The target, a Fru family PTS system IIA component from Bacillota, had the sequence: MEISNLINKNLINLEMNVDSREEAIKVLAEMMFNDGKLKSQDDYIVDVLEREKEGTTGFGMGFAIPHGKSDAVKETCFAAGRSAKGIEWNSLDGEPVNFVILIAVPKEEAGTTHLKILSQIASNLMEDDFRDNLLQAQLEEEVINILSREMEE

The starting nanobody had the sequence: QVQLVESGGGLVQAGDSLRLSCAASGLTFRNYILGWFRQAPGREREFVASINLFGKTRYGTDSVKGRFAISRDNAKNTMYLQMNSLKPEDTAVYYCAAIRFPFGTDEYDYWGQGTQVTVSS

Predicted starting complex, target first:
């Protein structure tokens, strides 16, 4: 599976201006809906917020990877948002979030595809250069390239 | 094949200390939230302690807090449980466990076989 096929410039917002975790999820989900990736924006958001109740998706060091398996998703995709204003996410390190990667997977594809994507992204978040490059990216194409180059075989 | 192997259990007297170890093969602890659980005969398995990727710890009950200390050594791919001031009620099989962020559940994916701790009065 090619990560570069799961995100495009319409799914990246490098100057996201939100006051909360819920607002960040809503902004990114709207981007997915406008790009034709969701059947229902509201149903998808509900599924993501239900997942948040199971435990934080805030990794730490400024990053969160909210996600939700949903019947409202047409096809697997990512949306990425960067916010200079820190967003409270109850992260593992107790710090606010500046970069959010929202992950959408159709419920019927939730098995191996979902686990592989989440594992790849979580593993990459352990690497300093991966995090720093995302936080410092100037162009949407840079974000796409960063997410694509760390794909595991 | 992932394997978690506990060691350090045994028979001790009340008031003694023990240090349990959990070594892993087939996975790298650095990316995992790690935990210790215990199960006494006829009882449900109960949470003892956990430590996340950033070293933040959580303990199950007040009777464990202050007596037990969880730690991790990612370089040795090993987790520890230091148990002080042991009481007969601590008698149980102790299990190590690991779960990968961000799967968002309290259910751990990998479990060890367990090591017996017996505390006599």
């Amino acid at each position: 599976m090619e990560i570069s096929n799961l995100i495009n410039k319409n799914l990246i917002n490098l100057e996201m201006n939100v006051d909360s975790r819920e607002e960040a999820i809503k902004v990114l989900a709207e981007m997915m809906f406008n790009d034709g990736k969701l059947k229902s924006q509201d149903d998808y958001i509900v599924d993501v917020l239900e997942r948040e109740k199971e435990g934080t998706t805030g990794f730490g060091m400024g990053f969160a990877i909210p996600h939700g398996k949903s019947d409202a998703v047409k096809e697997t995709c990512f949306a990425a948002g960067r916010s200079a204003k820190g967003i409270e996410w109850n992260s593992l390190d107790g710090e606010p979030v500046n970069f959010v990667i929202l992950i959408a997977v159709p419920k019927e594809e939730a098995g191996t595809t979902h686990l592989k994507i989440l594992s790849q992204i979580a593993s990459n978040l352990m690497e300093d250069d991966f995090r720093d490059n995302l936080l410092q990216a100037q162009l949407e194409e840079e974000v796409i390239n960063i997410l694509s180059r760390e794909m595991e075989e | 094949q992932v394997q978690l192997v506990e060691s350090g259990g045994g028979l001790v007297q009340a008031g003694d200390s023990l240090r349990l170890s959990c070594a892993a093969s087939g996975l790298t602890f650095r990316n995992y939230i790690l935990g210790w659980f215990r199960q006494a005969p006829g009882r449900e398995r109960e949470f003892v302690a956990s430590i996340n990727l950033f070293g933040k710890t959580r303990y199950g009950t007040d009777s464990v807090k202050g007596r037990f200390a969880i730690s991790r050594d990612n370089a040795k791919n090993t987790m520890y449980l230091q148990m002080n001031s042991l009481k007969p009620e601590d008698t149980a099989v102790y299990y190590c466990a690991a779960i990968r962020f961000p799967f968002g559940t309290d259910e751990y994916d990998y479990w060890g076989q367990g090591t017996q701790v017996t505390v006599s009065s």

The site combined target loops around Phe59 and Leu92 with helices bearing Arg51, Glu54 and the stretch from Leu115 to Met126. Numbering runs sequentially along each chain, and mutated residues always belong to the nanobody. All structures and binding outcomes described here came from computation, and none was measured.

Round 1 changed Phe54 to Thr, Lys56 to Met and Gly104 to Tyr. In CDR2, Phe54 had covered target Phe59 to Met61, Leu92 and Asp93, with Lys56 also against Asp93; Gly104 had grazed target Arg51 and Glu54. The variant scored below the start. No reliable pose emerged, but threonine probably covered those loops poorly.

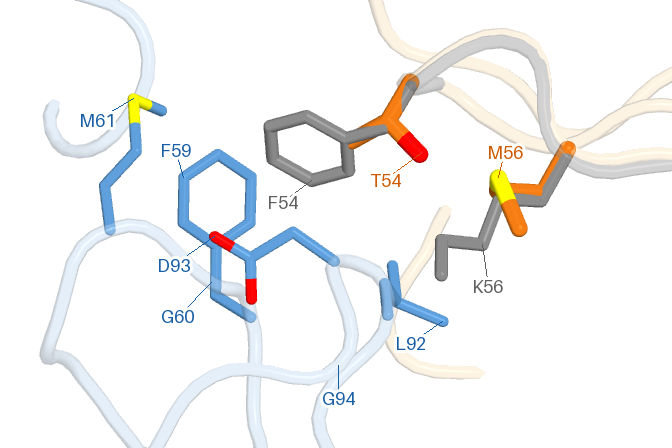
Phe54 to Thr and Lys56 to Met, overlaid on the earlier pose near target Phe59 and Asp93, with old side chains gray, new ones orange and target residues blue. Each close-up shows one of several predicted models, with close polar atoms joined by dashes; some don't hold up in repeat predictions, and the text doesn't count them.

Round 2 changed Arg30 to His and Lys56 to Asp. In CDR1, Arg30 had rested on target Met126 and formed a salt bridge with Glu127. Predicted binding was much weaker, and the pose uncertain. Removing positive charge near target Glu127 and Asp93 may have been costly.

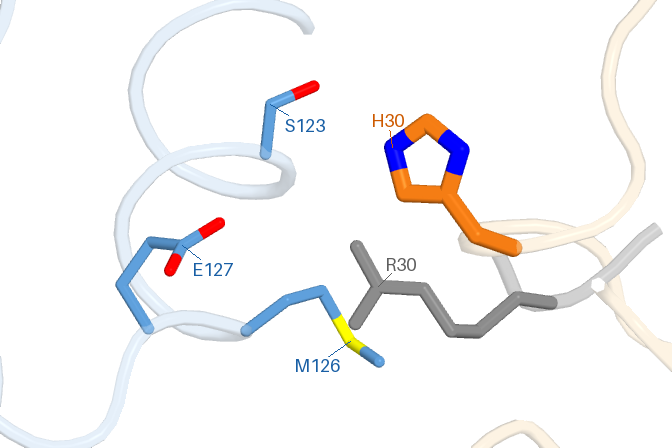
Arg30 to His beside target Met126 and Glu127.

Round 3 paired Asn52 to Asp with Phe101 to Ala. Asn52 had hydrogen-bonded to the target's Leu92 backbone, while Phe101, in CDR3, lay against target Thr57 to Phe59, Ile65 and Leu92. The pair scored far below the start and could not be placed reliably. Alanine plausibly left a cavity, and aspartate lacks asparagine's donor group.

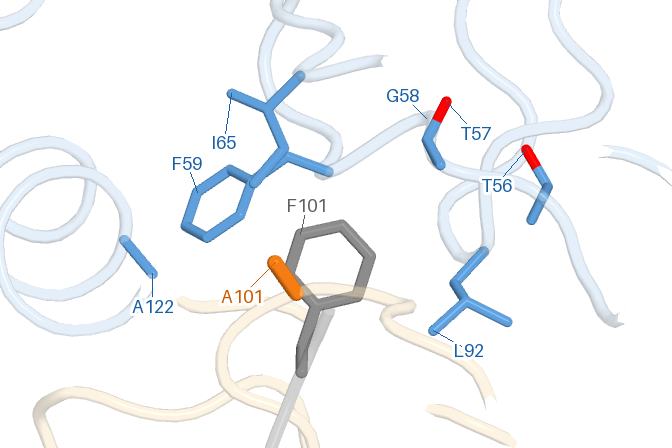
Phe101 to Ala near target Thr57, Phe59 and Ile65.

Round 4 changed Arg30 to Val, at the salt bridge, and Pro102 to Trp. Pro102 had touched target Ile65, His67 and Leu118, its backbone hydrogen-bonding to Arg51. Predicted binding was weaker. Without a dependable pose, lost charge and excess bulk remained only possible explanations.

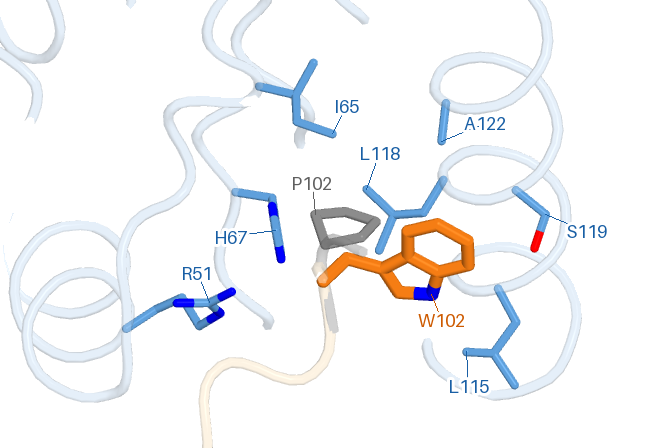
Pro102 to Trp among target Arg51, His67 and Leu118.

Round 5 changed Asn31 to Ile, where the amide had brushed target Met126, and Phe54 to Leu, between the target loops. It scored about level with the start, which remained the incumbent. Ile31 reached target Ser119 and Ala122, while Leu54 kept the ring's contacts except Leu92, so a gain and a loss may have cancelled.

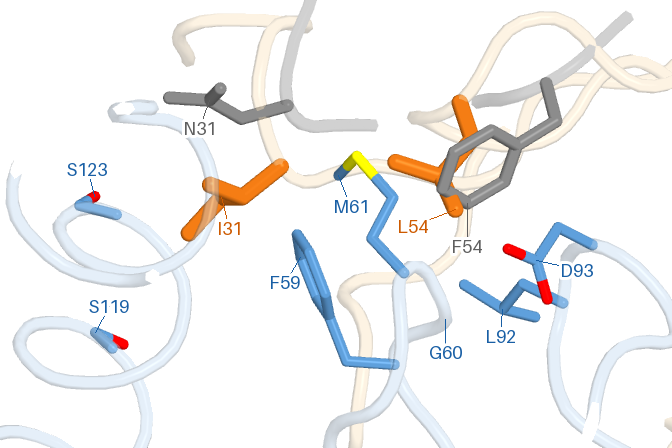
Phe54 to Leu and Asn31 to Ile with target Phe59, Leu92 and Ser119.

Round 6 combined Phe54 to Leu, Phe101 to His and Gly104 to Asp, replacing both rings on target Phe59 and the glycine near target Glu54. Predicted binding was much weaker, with no trustworthy pose. Histidine may have been too polar, or aspartate repelled by the glutamate.

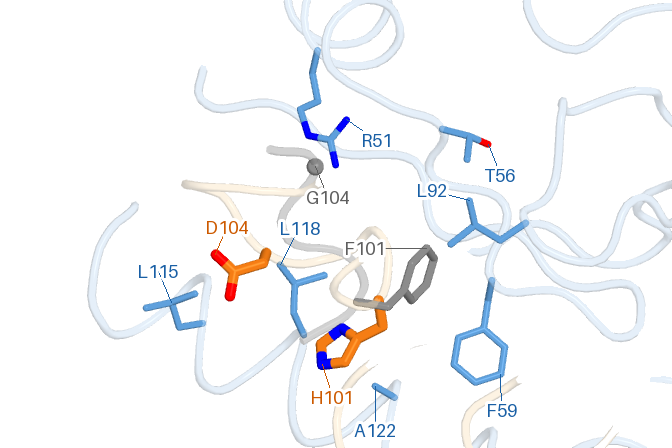
Phe101 to His and Gly104 to Asp with target Arg51, Phe59 and Leu92.

Round 7 changed Asn52 to Leu, at the hydrogen bond to target Leu92, and Gly104 to Asn, beside target Arg51 and Glu54. It scored far below the incumbent, and its placement was unresolved. Leucine cannot make that bond, and the CDR3 turn may have needed glycine's flexibility.

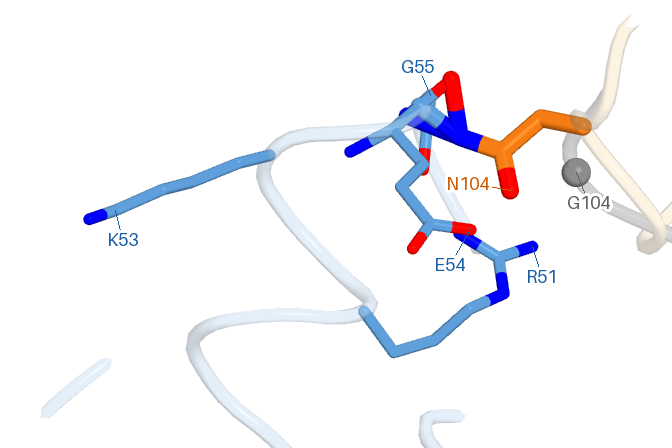
Gly104 to Asn near target Arg51 and Glu54.

Round 8 changed Phe54 to Tyr, between the target loops, and Ile99 to Val, which had no steady partner. Predicted binding was stronger, and this became the incumbent. Tyr54 retained most of the packing and hydrogen-bonded to the target's Phe59 backbone, although Arg30 lost its salt bridge. The new bond was a likely contributor, but an indirect effect of Val99 could not be excluded.

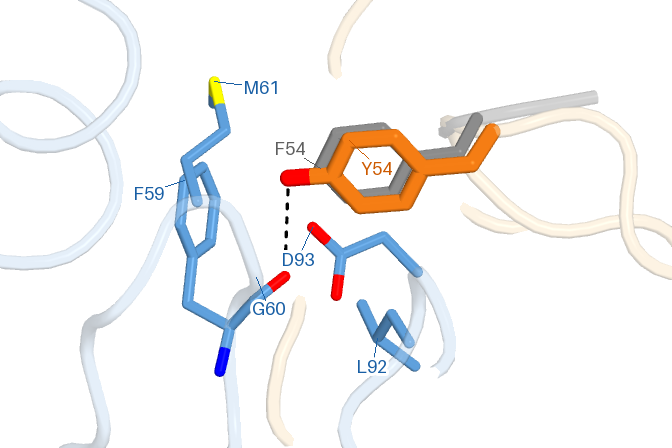
Phe54 to Tyr among target Phe59, Met61 and Asp93.

Round 9 introduced Asn31 to Ile, Arg100 to Leu and Asp106 to Asn. Asn31 had skimmed target Met126, and Arg100 target Ser119 and Ser123; Asp106 had no lasting contact. The variant scored far above the incumbent and replaced it. Ile31 settled on target Ser119, Ala122 and Met126, and Leu100 on Leu118 and Ser119. The pose shifted, restoring Arg30's salt bridge and bringing nanobody Ile33 and Leu53 onto target Leu92. Nonpolar coverage of the helix probably helped, though no single mutation could be credited.

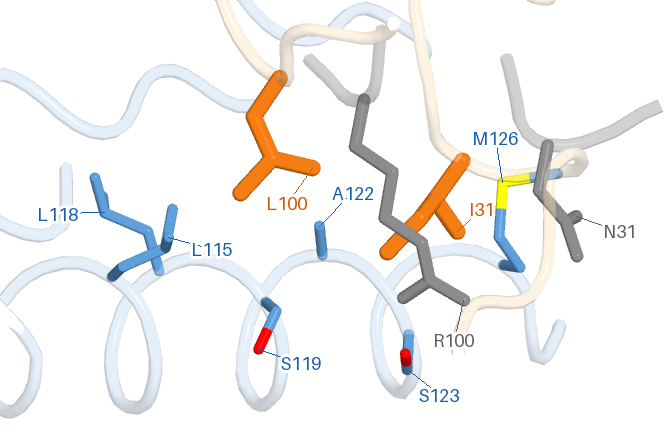
Arg100 to Leu and Asn31 to Ile along target Leu118, Ser119, Ala122 and Met126.

Round 10 changed Tyr54 to Phe, at the bond to target Phe59, and Leu100 to Tyr, on target Leu118 and Ser119. Predicted binding was much weaker. Phe54 lacked the hydrogen bond, while Tyr100 reached target Ile65 and Ala122 and bonded to the Leu118 backbone. The missing hydroxyl at 54 or crowding at 100 may have outweighed those additions.

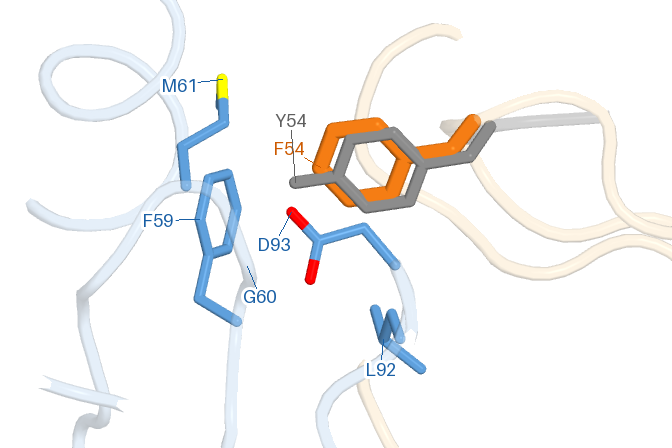
Tyr54 to Phe beside target Phe59, Gly60 and Leu92.

Round 11 changed Thr105 to Lys and Tyr110 to Val; only the tyrosine had a steady partner, target Leu115. The result scored far below the incumbent. Lys105 scarcely reached target Glu54 and Val110 lost contact, suggesting that valine was too short to cover the leucine.

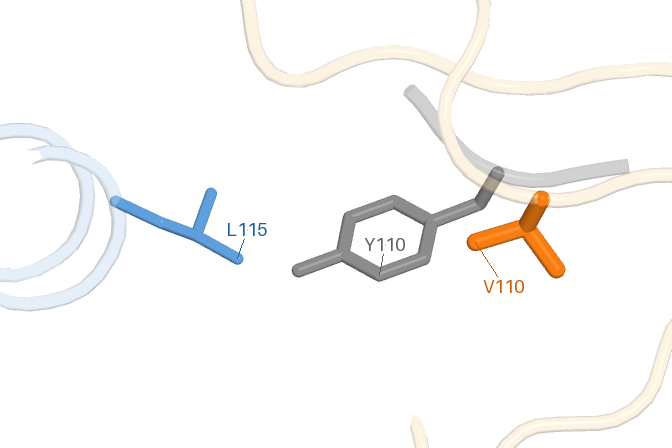
Tyr110 to Val beside target Leu115.

Round 12 changed Asn52 to Ser, at the bond to target Leu92, and Phe101 to Lys, where the ring now met target Thr57, Phe59, Ile65 and His67. Predicted binding was much weaker. The pose was unreliable, but burying a charge in place of the ring was probably unfavorable.

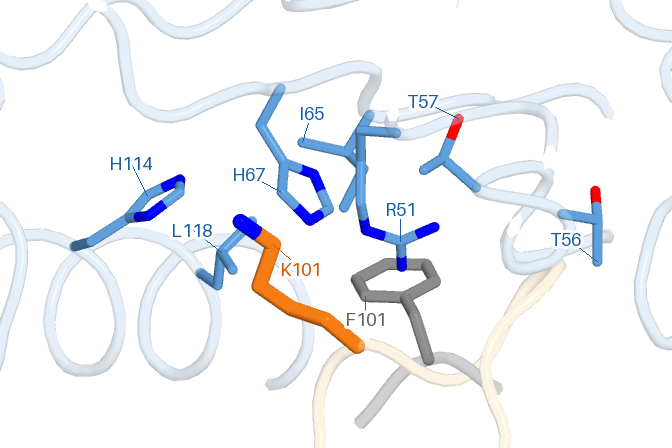
Phe101 to Lys, overlaid on the earlier pose near target Thr57, Ile65 and His67.

Round 13 changed Leu53 to Phe and Phe103 to Tyr. Leu53 had touched target Phe59, Leu92 and Met126, and Phe103 target Arg51 and Glu54. The variant scored far below the incumbent. Phe53 kept the same partners, Tyr103 kept only Arg51, and nanobody Pro102 and Tyr110 lost contacts, perhaps because added bulk displaced CDR3.

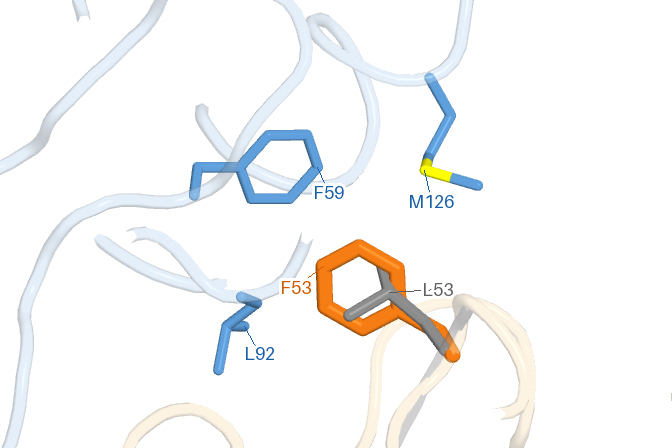
Leu53 to Phe among target Phe59, Leu92 and Met126.

Round 14 combined Ile33 to Ala, Leu100 to Tyr and Tyr110 to Ile, at positions resting on target Leu92, Leu118 and Leu115, respectively. Predicted binding was much weaker, and no dependable pose was found. The fit against any of these leucines may have suffered.

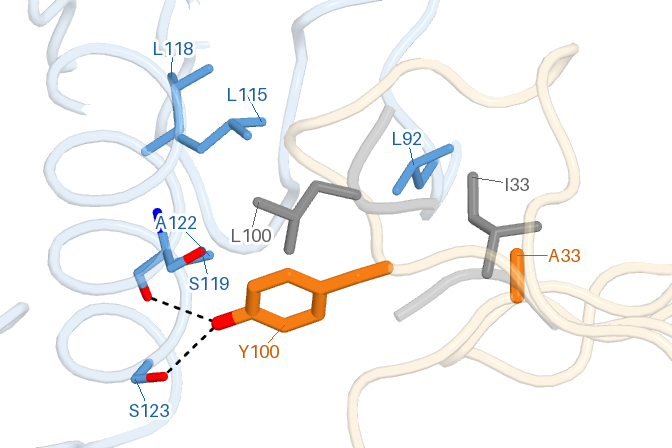
Leu100 to Tyr and Ile33 to Ala with target Leu92, Leu115 and Leu118.

Round 15 changed Thr28 to Asp and Phe103 to Gly. Thr28 had lacked a steady partner, whereas Phe103 lay against target Arg51 and Glu54. The variant scored above the incumbent and was carried forward. Asp28 hydrogen-bonded to target Ser123, while Gly103 only grazed Glu54. That target glutamate also lost its backbone bond to nanobody Gly104 and now lay near nanobody Glu107. The new bond may have outweighed these costs, or the ring may have suited its charged surroundings poorly.

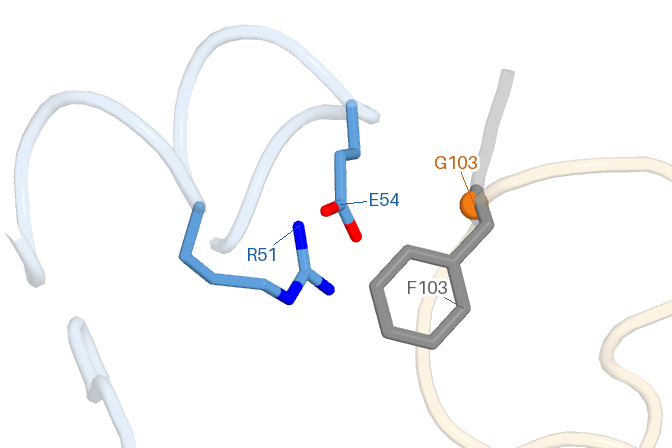
Phe103 to Gly beside target Arg51 and Glu54.

Round 16 changed Gly103 to Arg and Glu107 to Asp, both near target Glu54. Predicted binding was stronger, giving a new incumbent. Arg103 lay along target Arg51, Asp107 made no steady contact, Gly104 regained its backbone bond, and Ile31 reached target Phe59. The shorter acid plausibly eased repulsion, though its effect was not separated from the arginine's.

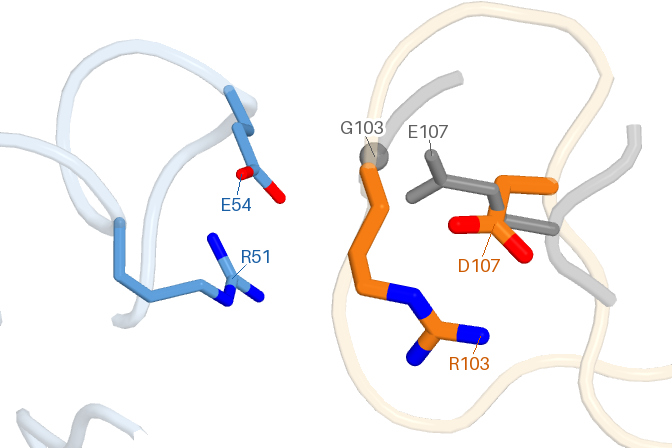
Gly103 to Arg and Glu107 to Asp with target Arg51 and Glu54.

Round 17 changed Phe101 to Ser and Gly104 to Ser, altering the ring on target Phe59 and Ile65 and the residue bonded to target Glu54. It scored below the incumbent. Ser101 hydrogen-bonded to target Arg51, but this apparently did not repay the lost ring packing and backbone bond.

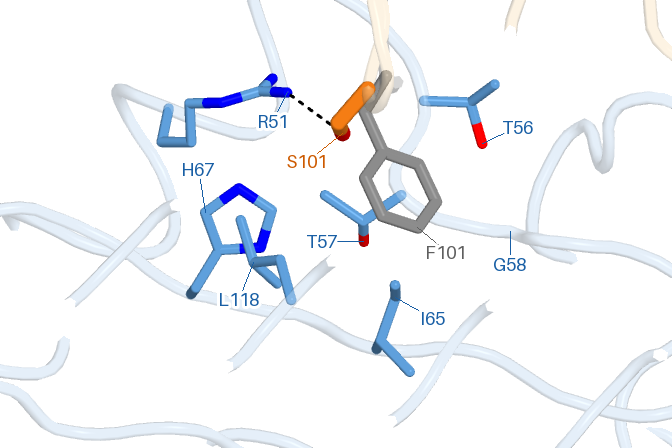
Phe101 to Ser near target Arg51, Ile65 and His67.

Round 18 changed Ile33 to Leu, Leu53 to Trp and Asp109 to Glu. On the target, Ile33 had touched Leu92, Leu53 both Phe59 and Leu92, and Asp109 Leu115. Predicted binding was much weaker. Trp53 added target Met61 and Glu109 kept its partner, but Leu33 lost contact and Asn52 lost its hydrogen bond, suggesting a disturbed fit around target Leu92.

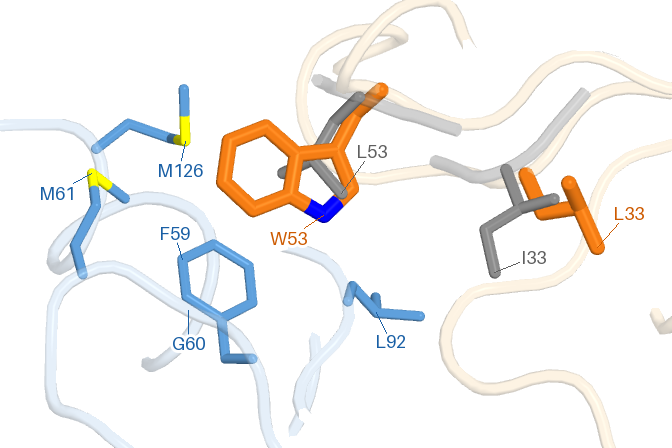
Leu53 to Trp and Ile33 to Leu near target Phe59, Met61 and Leu92.

The best design was that of round 16, which carried the mutations of rounds 8, 9, 15 and 16 and scored far above the start, with a confidently modelled interface. Its sequence was: QVQLVESGGGLVQAGDSLRLSCAASGLDFRIYILGWFRQAPGREREFVASINLYGKTRYGTDSVKGRFAISRDNAKNTMYLQMNSLKPEDTAVYYCAAVLFPRGTNDYDYWGQGTQVTVSS

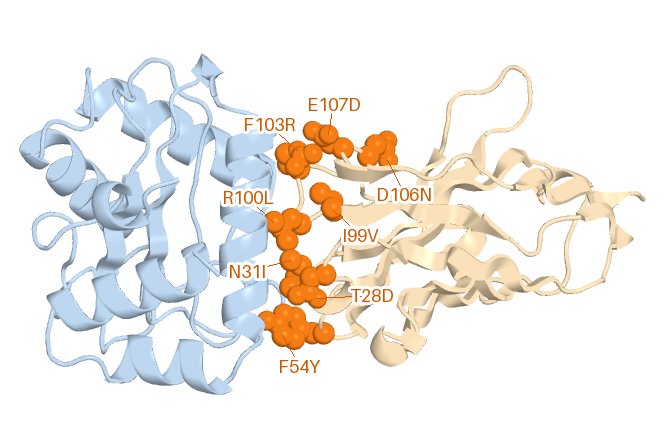
The final complex, with the target pale blue, the nanobody pale orange and side chains differing from the start as orange spheres.

Overall, the predictions favored a closely fitted nonpolar core edged with hydrogen bonds, although every round mixed mutations and each preference remained an inference. The target helix from Leu115 to Met126 suited aliphatic side chains at nanobody positions 31 and 100 and a ring at 110, flanked by Asp28 and Arg30 as partners for target Ser123 and Glu127. The target loops suited the nanobody's compact Ile33 and Leu53, its aromatic Phe101, and Asn52 and Tyr54 as donors to their backbone. Near target Arg51 and Glu54, nanobody Pro102 and Gly104 supplied backbone bonds, while position 103 needed no ring. The predictions disfavored variants with bulkier residues at 53, tyrosine at 100, small or polar residues at 101, or replacements for Arg30, Asn52, Gly104 or Tyr110.